The target is Death-on-curing protein from Pseudomonadota, the toxin of a bacterial toxin-antitoxin pair. The site is a mostly helical surface where hydrophobic side chains lie among charged ones.

Target sequence: MSSWRWIRADLVYAVHEIQLARHGGLDGIRDKNAVESALARPEQLDAYGNPKPDTADLAAAYAYGFARNHGFSDGNKRTAWVIARVFLADNGLSLQFSEIDAIHTMESVANGSLEEKQLADWFRQRIV

The starting binder, a 68-residue minibinder with two helices: HFTEEEKKMIRAMGINSDVIEKAVETIRNLDPNASDEEQIKKIAEELDKAIKEGFKKYGNATDEDLNF

Predicted structure:
């Protein structure tokens, strides 16, 4: 049982629909199962994780999953960032961050130089 | 004192922040009686508006700079 407001699949698909409209491509989704897996992981962590995740762990799970996931043709870093930020904001949490620091952090996640736990620590230090 | 690349990324992050606020607002105000398709369309419309307003507000970030 969880009190968190989870990310809706229709938000993710709406972001994708905008990408199609702006880029004119046939599709931006390469792997629908990867998108669904990225959405399911934070809920699974909350349900079965030991130790139980906090909001930083959950935000990181979203961002890491989408940034490393090839569910979209492009925009995976931006999708990851938007989804994690919406999760925090929808749950009443604010994030204080430097724009350049956030950019470098998401680049590091995408290129494999920052692990999910490190990303969780990054969020935890900046949630207010 | 930022490079041109850094300036573009900072503008994109500003647009992203506005899009995030719009997304939360839209989701919380969705018509619960609307179909899934109508809800998806509403979210997409509101986010697209936020992106367009962001280009006017923050300057010329290209769609590639946003990398949606």
């Amino acid at each position: 049982m969880s009190s968190w407001r989870w990310i809706r699949a229709d938000l993710v698909y709406a972001v994708h629909e905008i990408q199609l409209a702006r880029h004119g491509g046939l599709d931006g989704i390469r792997d629908k199962n990867a998108v669904e897996s990225a959405l399911a992981r934070p809920e699974q962590l909350d349900a079965y994780g030991n130790p139980k995740p906090d909001t930083a762990d959950l935000a990181a799970a979203y961002a890491y999953g989408f940034a490393r996931n090839h569910g979209f043709s492009d925009g995976n870093k931006r999708t990851a960032w938007v989804i994690a930020r919406v999760f925090l904001a929808d749950n009443g949490l604010s994030l204080q961050f430097s724009e350049i620091d956030a950019i470098h952090t998401m680049e590091s996640v995408a290129n494999g130089s920052l692990e999910e736990k490190q990303l969780a620590d990054w969020f935890r230090q900046r949630i207010v | 004192h930022f490079t041109e690349e850094e300036k573009k990324m900072i503008r994109a992050m500003g647009i992203n922040s506005d899009v995030i606020e719009k997304a939360v607002e839209t989701i919380r105000n969705l018509d619960p009686n609307a179909s899934d398709e109508e809800q998806i369309k509403k979210i997409a419309e509101e986010l697209d508006k936020a992106i367009k307003e962001g280009f006017k507000k923050y300057g010329n970030a290209t769609d590639e700079d946003l990398n949606f």

All structures and binding effects described here are predicted by computation, and none has been measured. Mutations always refer to the binder.

What does I20K/A23I do to the first helix, where I20 rests against target V82, R85 and V86, and A23 grazes target L11 and V86? The variant is predicted to bind worse, so the start remains the current lead. No reliable bound structure emerges, but lysine plausibly pays a price for bringing charge beside two valines and an arginine.

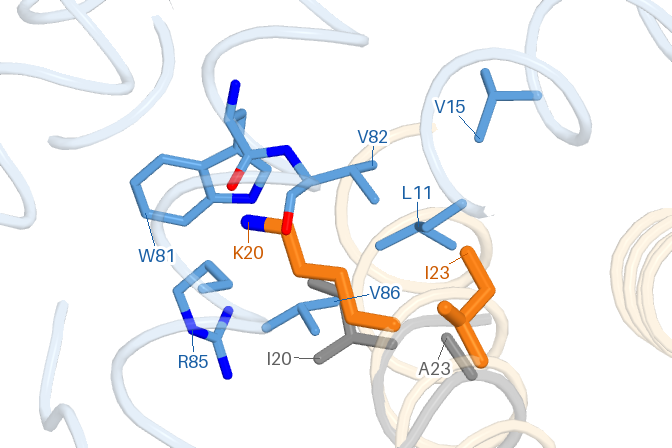
I20K/A23I laid onto the lead's pose near target L11, V82, R85 and V86, with old side chains gray, new ones orange and target residues blue. Dashes in these pictures mark polar contacts in a single prediction; the discussion ignores those that don't recur across predictions.

How does S17V/V24H fare, given that S17 skims target R85 and F97 while V24 lies against target V86, A89 and D90? The calculation disfavors it and cannot place the binder with confidence. Histidine may be too large and polar for the valine's spot, though either mutation could be responsible.

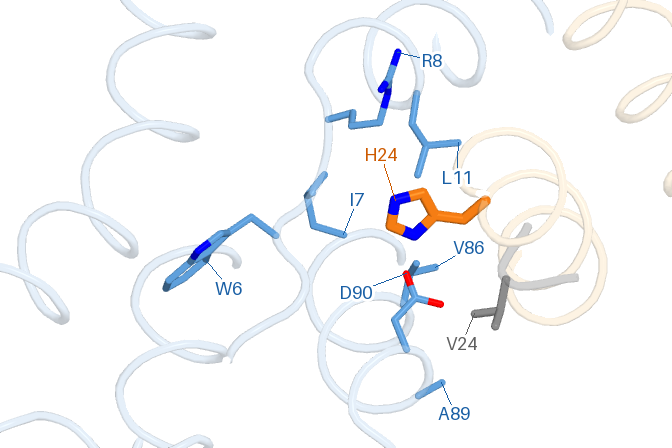
V24H beside target V86, A89 and D90.

M9 touches target I103, and I27 touches target R8 and L11. What follows from M9F/I27D? Predicted binding is worse, and the new contacts are uncertain. Aspartate might pair with the arginine, but it would probably give up hydrophobic contact with the leucine.

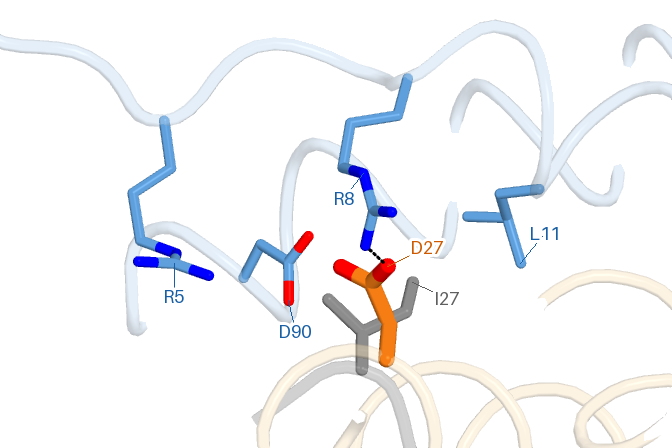
I27D with target R8 and L11.

What about R28Y/F55E? R28 sits near target R5 and holds target D90 through a salt bridge and a hydrogen bond to its backbone, while F55, in the second helix, leans on target R22. This step is disfavored by the calculation and yields no dependable pose. Losing the salt bridge is one possible cause.

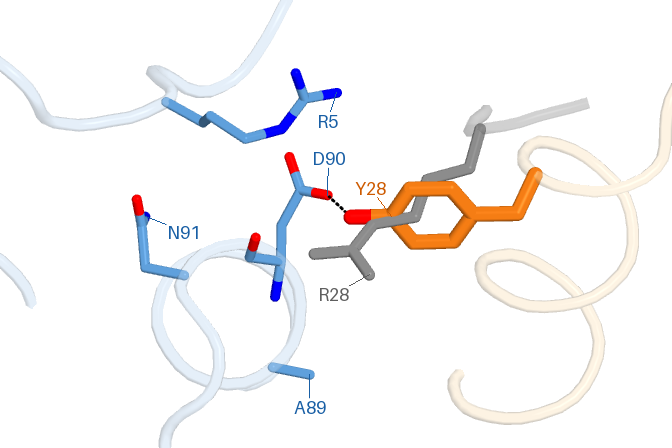
R28Y near target R5 and D90.

Does I20W/L30E suit a site where I20 meets target V82, R85 and V86, and the loop residue L30 brushes target R8? The pair is predicted to bind worse. Its placement is unresolved, so crowding by the bulky tryptophan is only a guess.

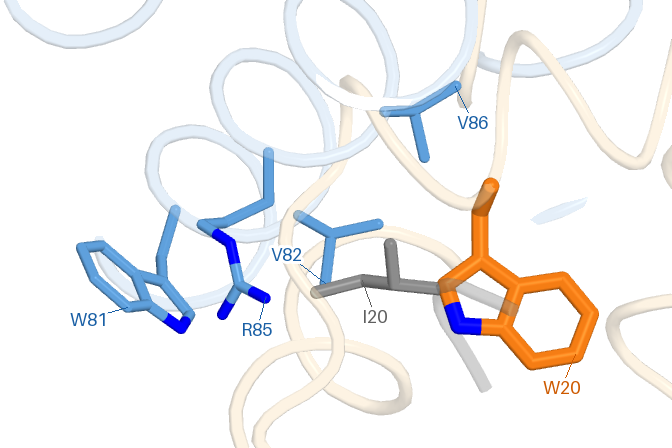
I20W laid onto the lead's pose, with target W81, V82, R85 and V86.

What happens with S17V/D63L, which alters the serine near target R85 and F97 and a tail aspartate that forms a salt bridge with target R22? It is disfavored by the calculation, with no trustworthy complex. Leucine cannot keep the charge pair, although S17V, now in two losing variants, may also contribute.

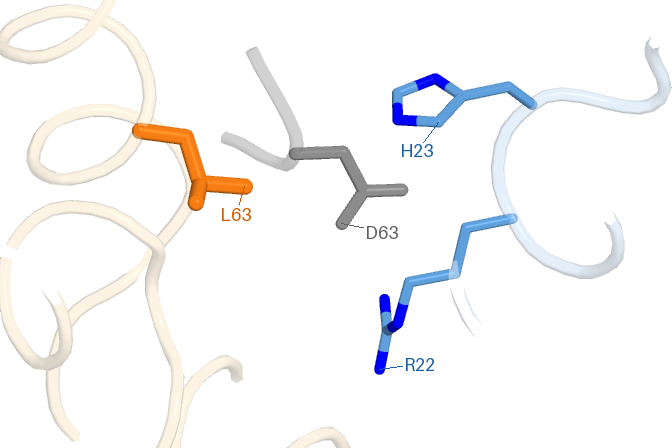
D63L laid onto the lead's pose beside target R22 and H23.

R28 pairs with target D90, and the backbone of L66 hydrogen-bonds to target R78. How does R28M/L66V compare with the current lead? It is expected to bind worse, and its pose is uncertain. Methionine cannot form the salt bridge, and a beta-branched valine might shift the tail's backbone.

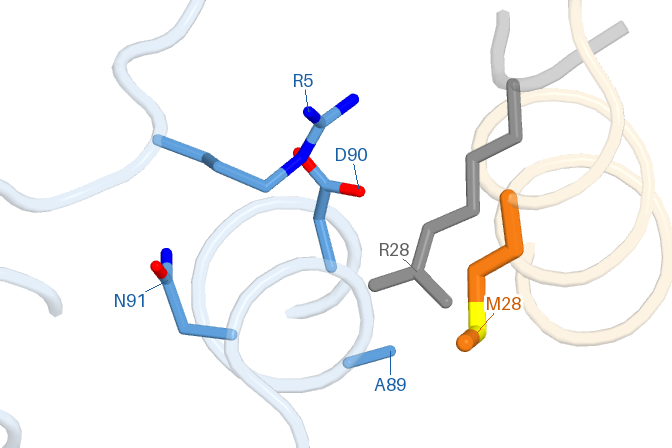
R28M with target R5, A89 and D90.

What comes of R28K/N67H, which keeps a positive charge facing target D90 and changes a tail residue lightly touching target D74, G75 and R78? The calculation disfavors it, leaving the start as the current lead. Lysine may not reproduce arginine's hydrogen bonds, but without a reliable structure the cause stays open.

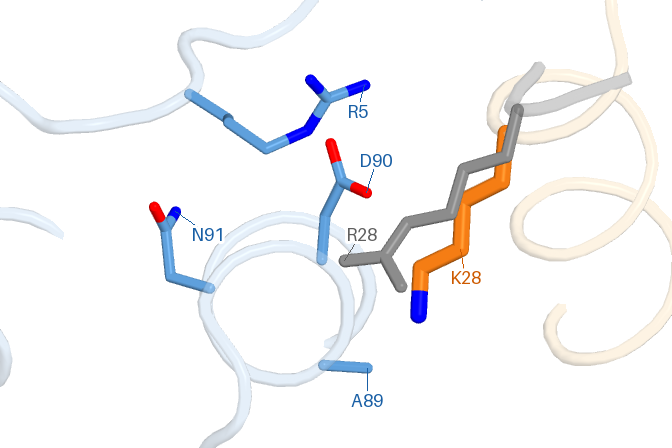
R28K laid onto the lead's pose near target R5 and D90.

In the second helix, Q39 hydrogen-bonds to target R8, and K52 just reaches target R22. What does Q39N/K52E do? It is predicted to bind far better and becomes the current lead. N39 now touches and hydrogen-bonds to target D10, E52 forms a salt bridge with target R22, and binder M9 gains contact with target I100. Replacing a like charge with an opposite one beside the arginine probably helps, though the two mutations cannot be credited separately.

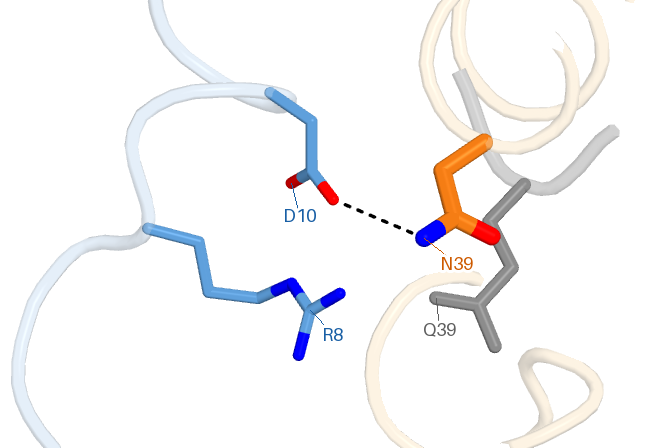
Q39N with target R8 and D10.

In this lead, N16 hydrogen-bonds to target W81, and I20 lies against target R85 and V86. How does N16Y/V20 replace that arrangement when the step is N16Y/I20V? The calculation strongly favors it, and both mutations join the current lead. Y16 hydrogen-bonds to target Q19 and rests on target V82, while V20 contacts target V82, R85 and V86. Binder S17 gains a hydrogen bond to target R85, and the backbone of F68 gains one to target R78, although binder D36 now approaches the like charge of target D10. The smaller valine may let the helix settle while tyrosine reaches farther across the site.

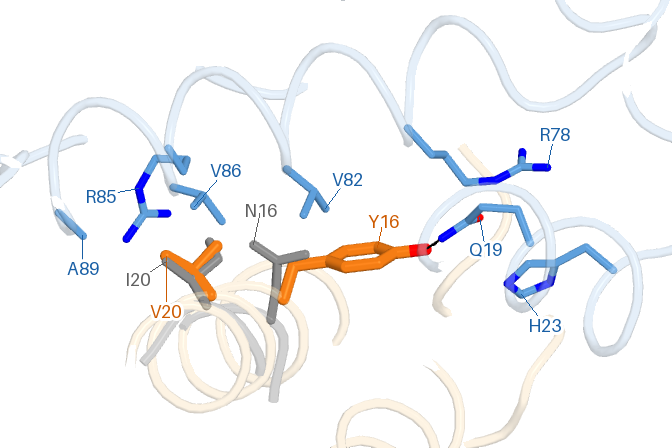
N16Y/I20V among target Q19, V82, R85 and V86.

What is the effect of R28M/L66Y, with R28 still bonded to target D90 and L66 now only skirting target H23 and R78? Predicted binding worsens. Y66 settles against target H23, but M28 finds no lasting partner, and binder D63 no longer packs against target R22. The added ring contact apparently does not cover these losses.

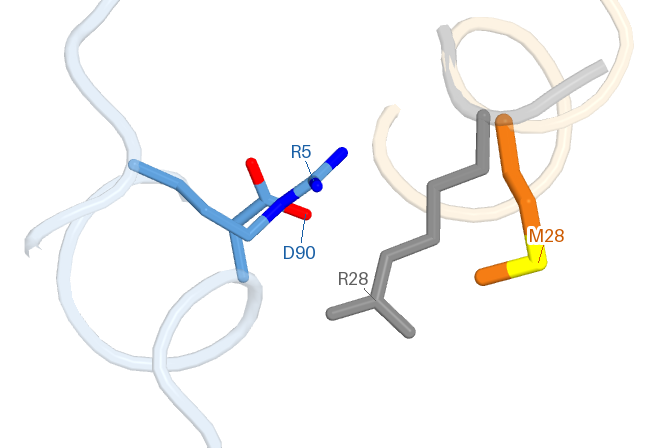
R28M beside target R5 and D90.

M13 nestles among target W81, F97, E99, A102 and I103, and L47 covers target I18. Where does M13W/L47T land? It is predicted to bind far worse. W13 loses target F97, T47 hardly reaches target I18, and binder F2 and I10 lose contact with target I100 and E99, respectively. A rigid ring may fit the pocket less well than flexible methionine, and threonine is probably too short to replace leucine.

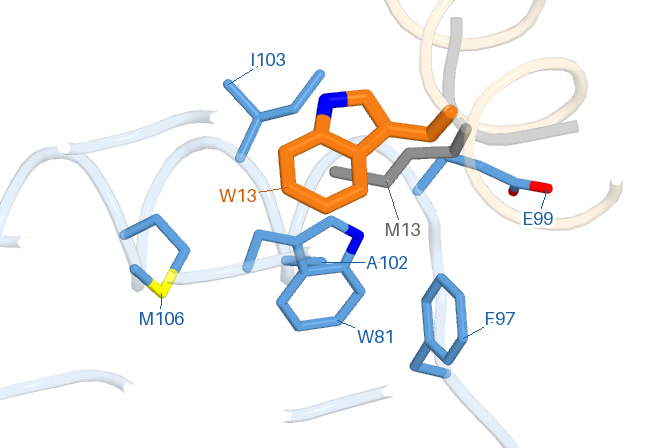
M13W among target W81, F97, E99, A102 and I103.

How does R28M/F68R perform? It replaces the partner of target D90 along with the terminal phenylalanine, which lies against target K77, R78, W81 and I103. The calculation strongly disfavors it. R68 trades those contacts and the backbone hydrogen bond for a salt bridge with target E107, M28 makes no stable contact, and binder Y16 leaves target V82. One new charge pair seems a poor exchange for two anchors.

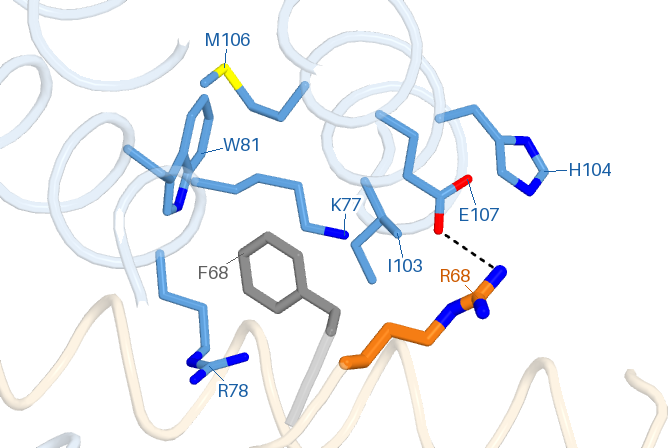
F68R with target K77, R78, W81, I103 and E107.

What do the small changes V20I/F68Y bring, where V20 meets target V82, R85 and V86, and F68 meets target K77, R78, W81 and I103? The variant is predicted to bind worse. I20 keeps the same neighbors, but binder S17 loses its bond to target R85, and Y68 retains only the packing against target R78 and I103. Both positions may have little room for extra atoms.

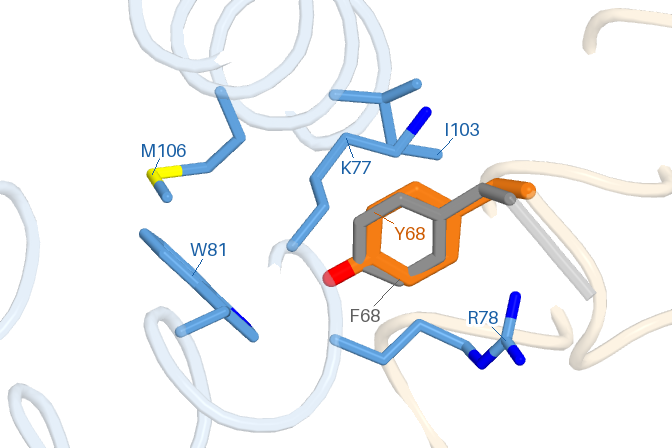
F68Y near target K77, R78, W81 and I103.

E6, in the first helix, touches target I100, and R28 holds target D90. What does E6F/R28Y change? It is disfavored by the calculation. F6 keeps the contact with target I100 while binder F2 loses it, and Y28 has no consistent partner. The new phenylalanine may merely displace its neighbor, leaving nothing to offset the missing salt bridge.

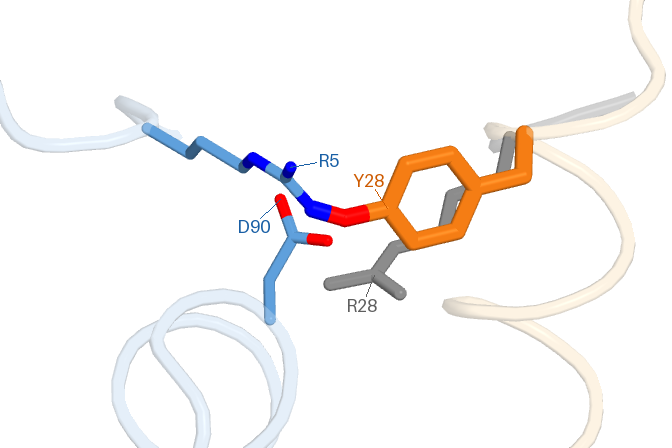
R28Y with target R5 and D90.

How does L47I/F68R turn out, with L47 on target I18 and F68 on the patch around target R78 and W81? Binding is computed to be worse. I47 still touches target I18, and R68 again turns to target E107. Binder Y16, V24 and D48 gain contacts with target W81, V86 and I18, respectively, so the loss of the terminal ring looks the likelier cause.

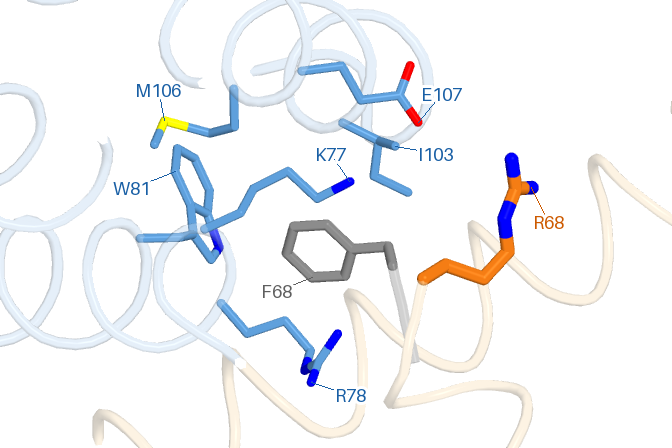
F68R beside target R78, W81, I103 and E107.

Y16 bonds to target Q19 and shares target V82 with V20. What results from Y16D/V20I? It is predicted to bind far worse. D16 forms a salt bridge with target R78 and still touches target V82, but the bond to target Q19 is gone, and binder M13 slips off target F97. I20 keeps the valine's neighbors, yet S17 again loses its bond to target R85, suggesting that isoleucine nudges the helix.

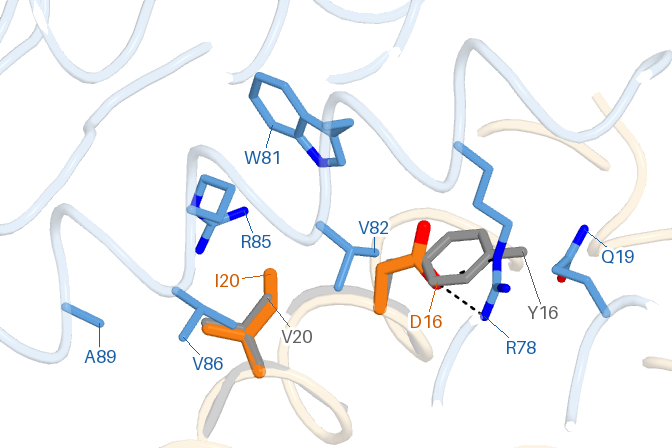
Y16D/V20I among target Q19, R78, V82, R85 and V86.

What does L30E/I51S do, given that L30 grazes target R8 and D10 while I51 presses against target R22? The calculation disfavors it. E30 forms a salt bridge with target R8 but also sits near negatively charged target D10, which loses its hydrogen bond from binder N39. S51 scarcely reaches target R22. Repulsion and lost contacts probably outweigh the new pair.

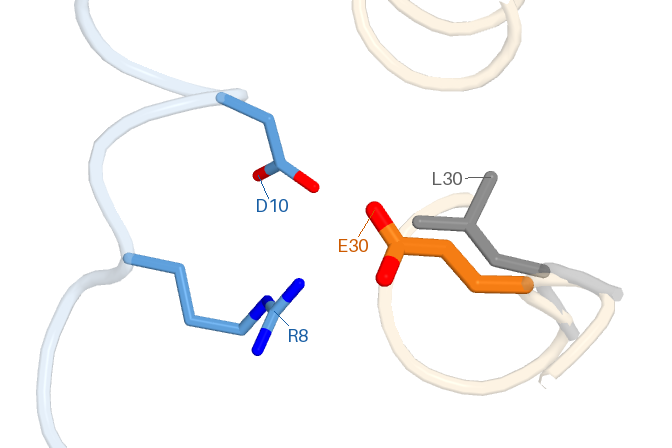
L30E with target R8 and D10.

The best design of the series carries N16Y/I20V/Q39N/K52E and is predicted to bind far better than the start, with a confidently modelled interface.

Its sequence: HFTEEEKKMIRAMGIYSDVVEKAVETIRNLDPNASDEENIKKIAEELDKAIEEGFKKYGNATDEDLNF

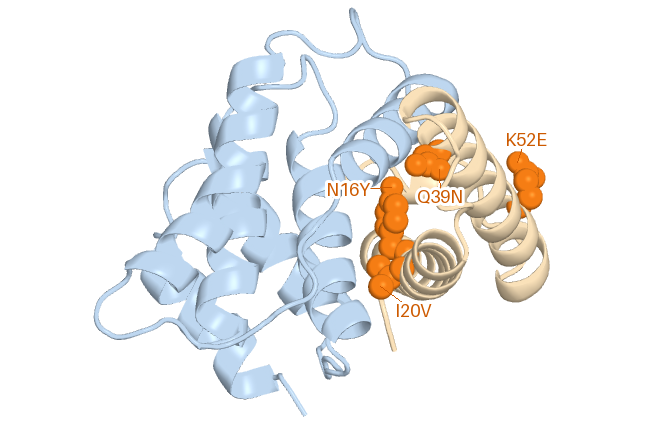
The final complex, with the target pale blue, the binder pale orange and the side chains of N16Y/I20V/Q39N/K52E as orange spheres.

Along the binder's first helix, the predictions favor a flexible methionine at 13 among target W81, F97 and I103, a tyrosine at 16 reaching target Q19, and a serine at 17 bonded to target R85. They also favor compact valines at 20 and 24, with an arginine at 28 for target D90. In the second helix, they prefer a short amide at 39 for target D10 and aliphatic residues at 40, 43 and 47 over target L11, A14 and I18. Target R22 is best served by acids at binder positions 48, 52 and 63 with isoleucine at 51, and the tail by a phenylalanine at 68 against target R78 and W81.

Because the mutations come in pairs, each single-position preference is an inference. On that footing, the predictions advise against bulk or charge at 20, small polar residues at 47 and 51, an added acid beside target D10, and giving up a well-packed aromatic ring for one salt bridge.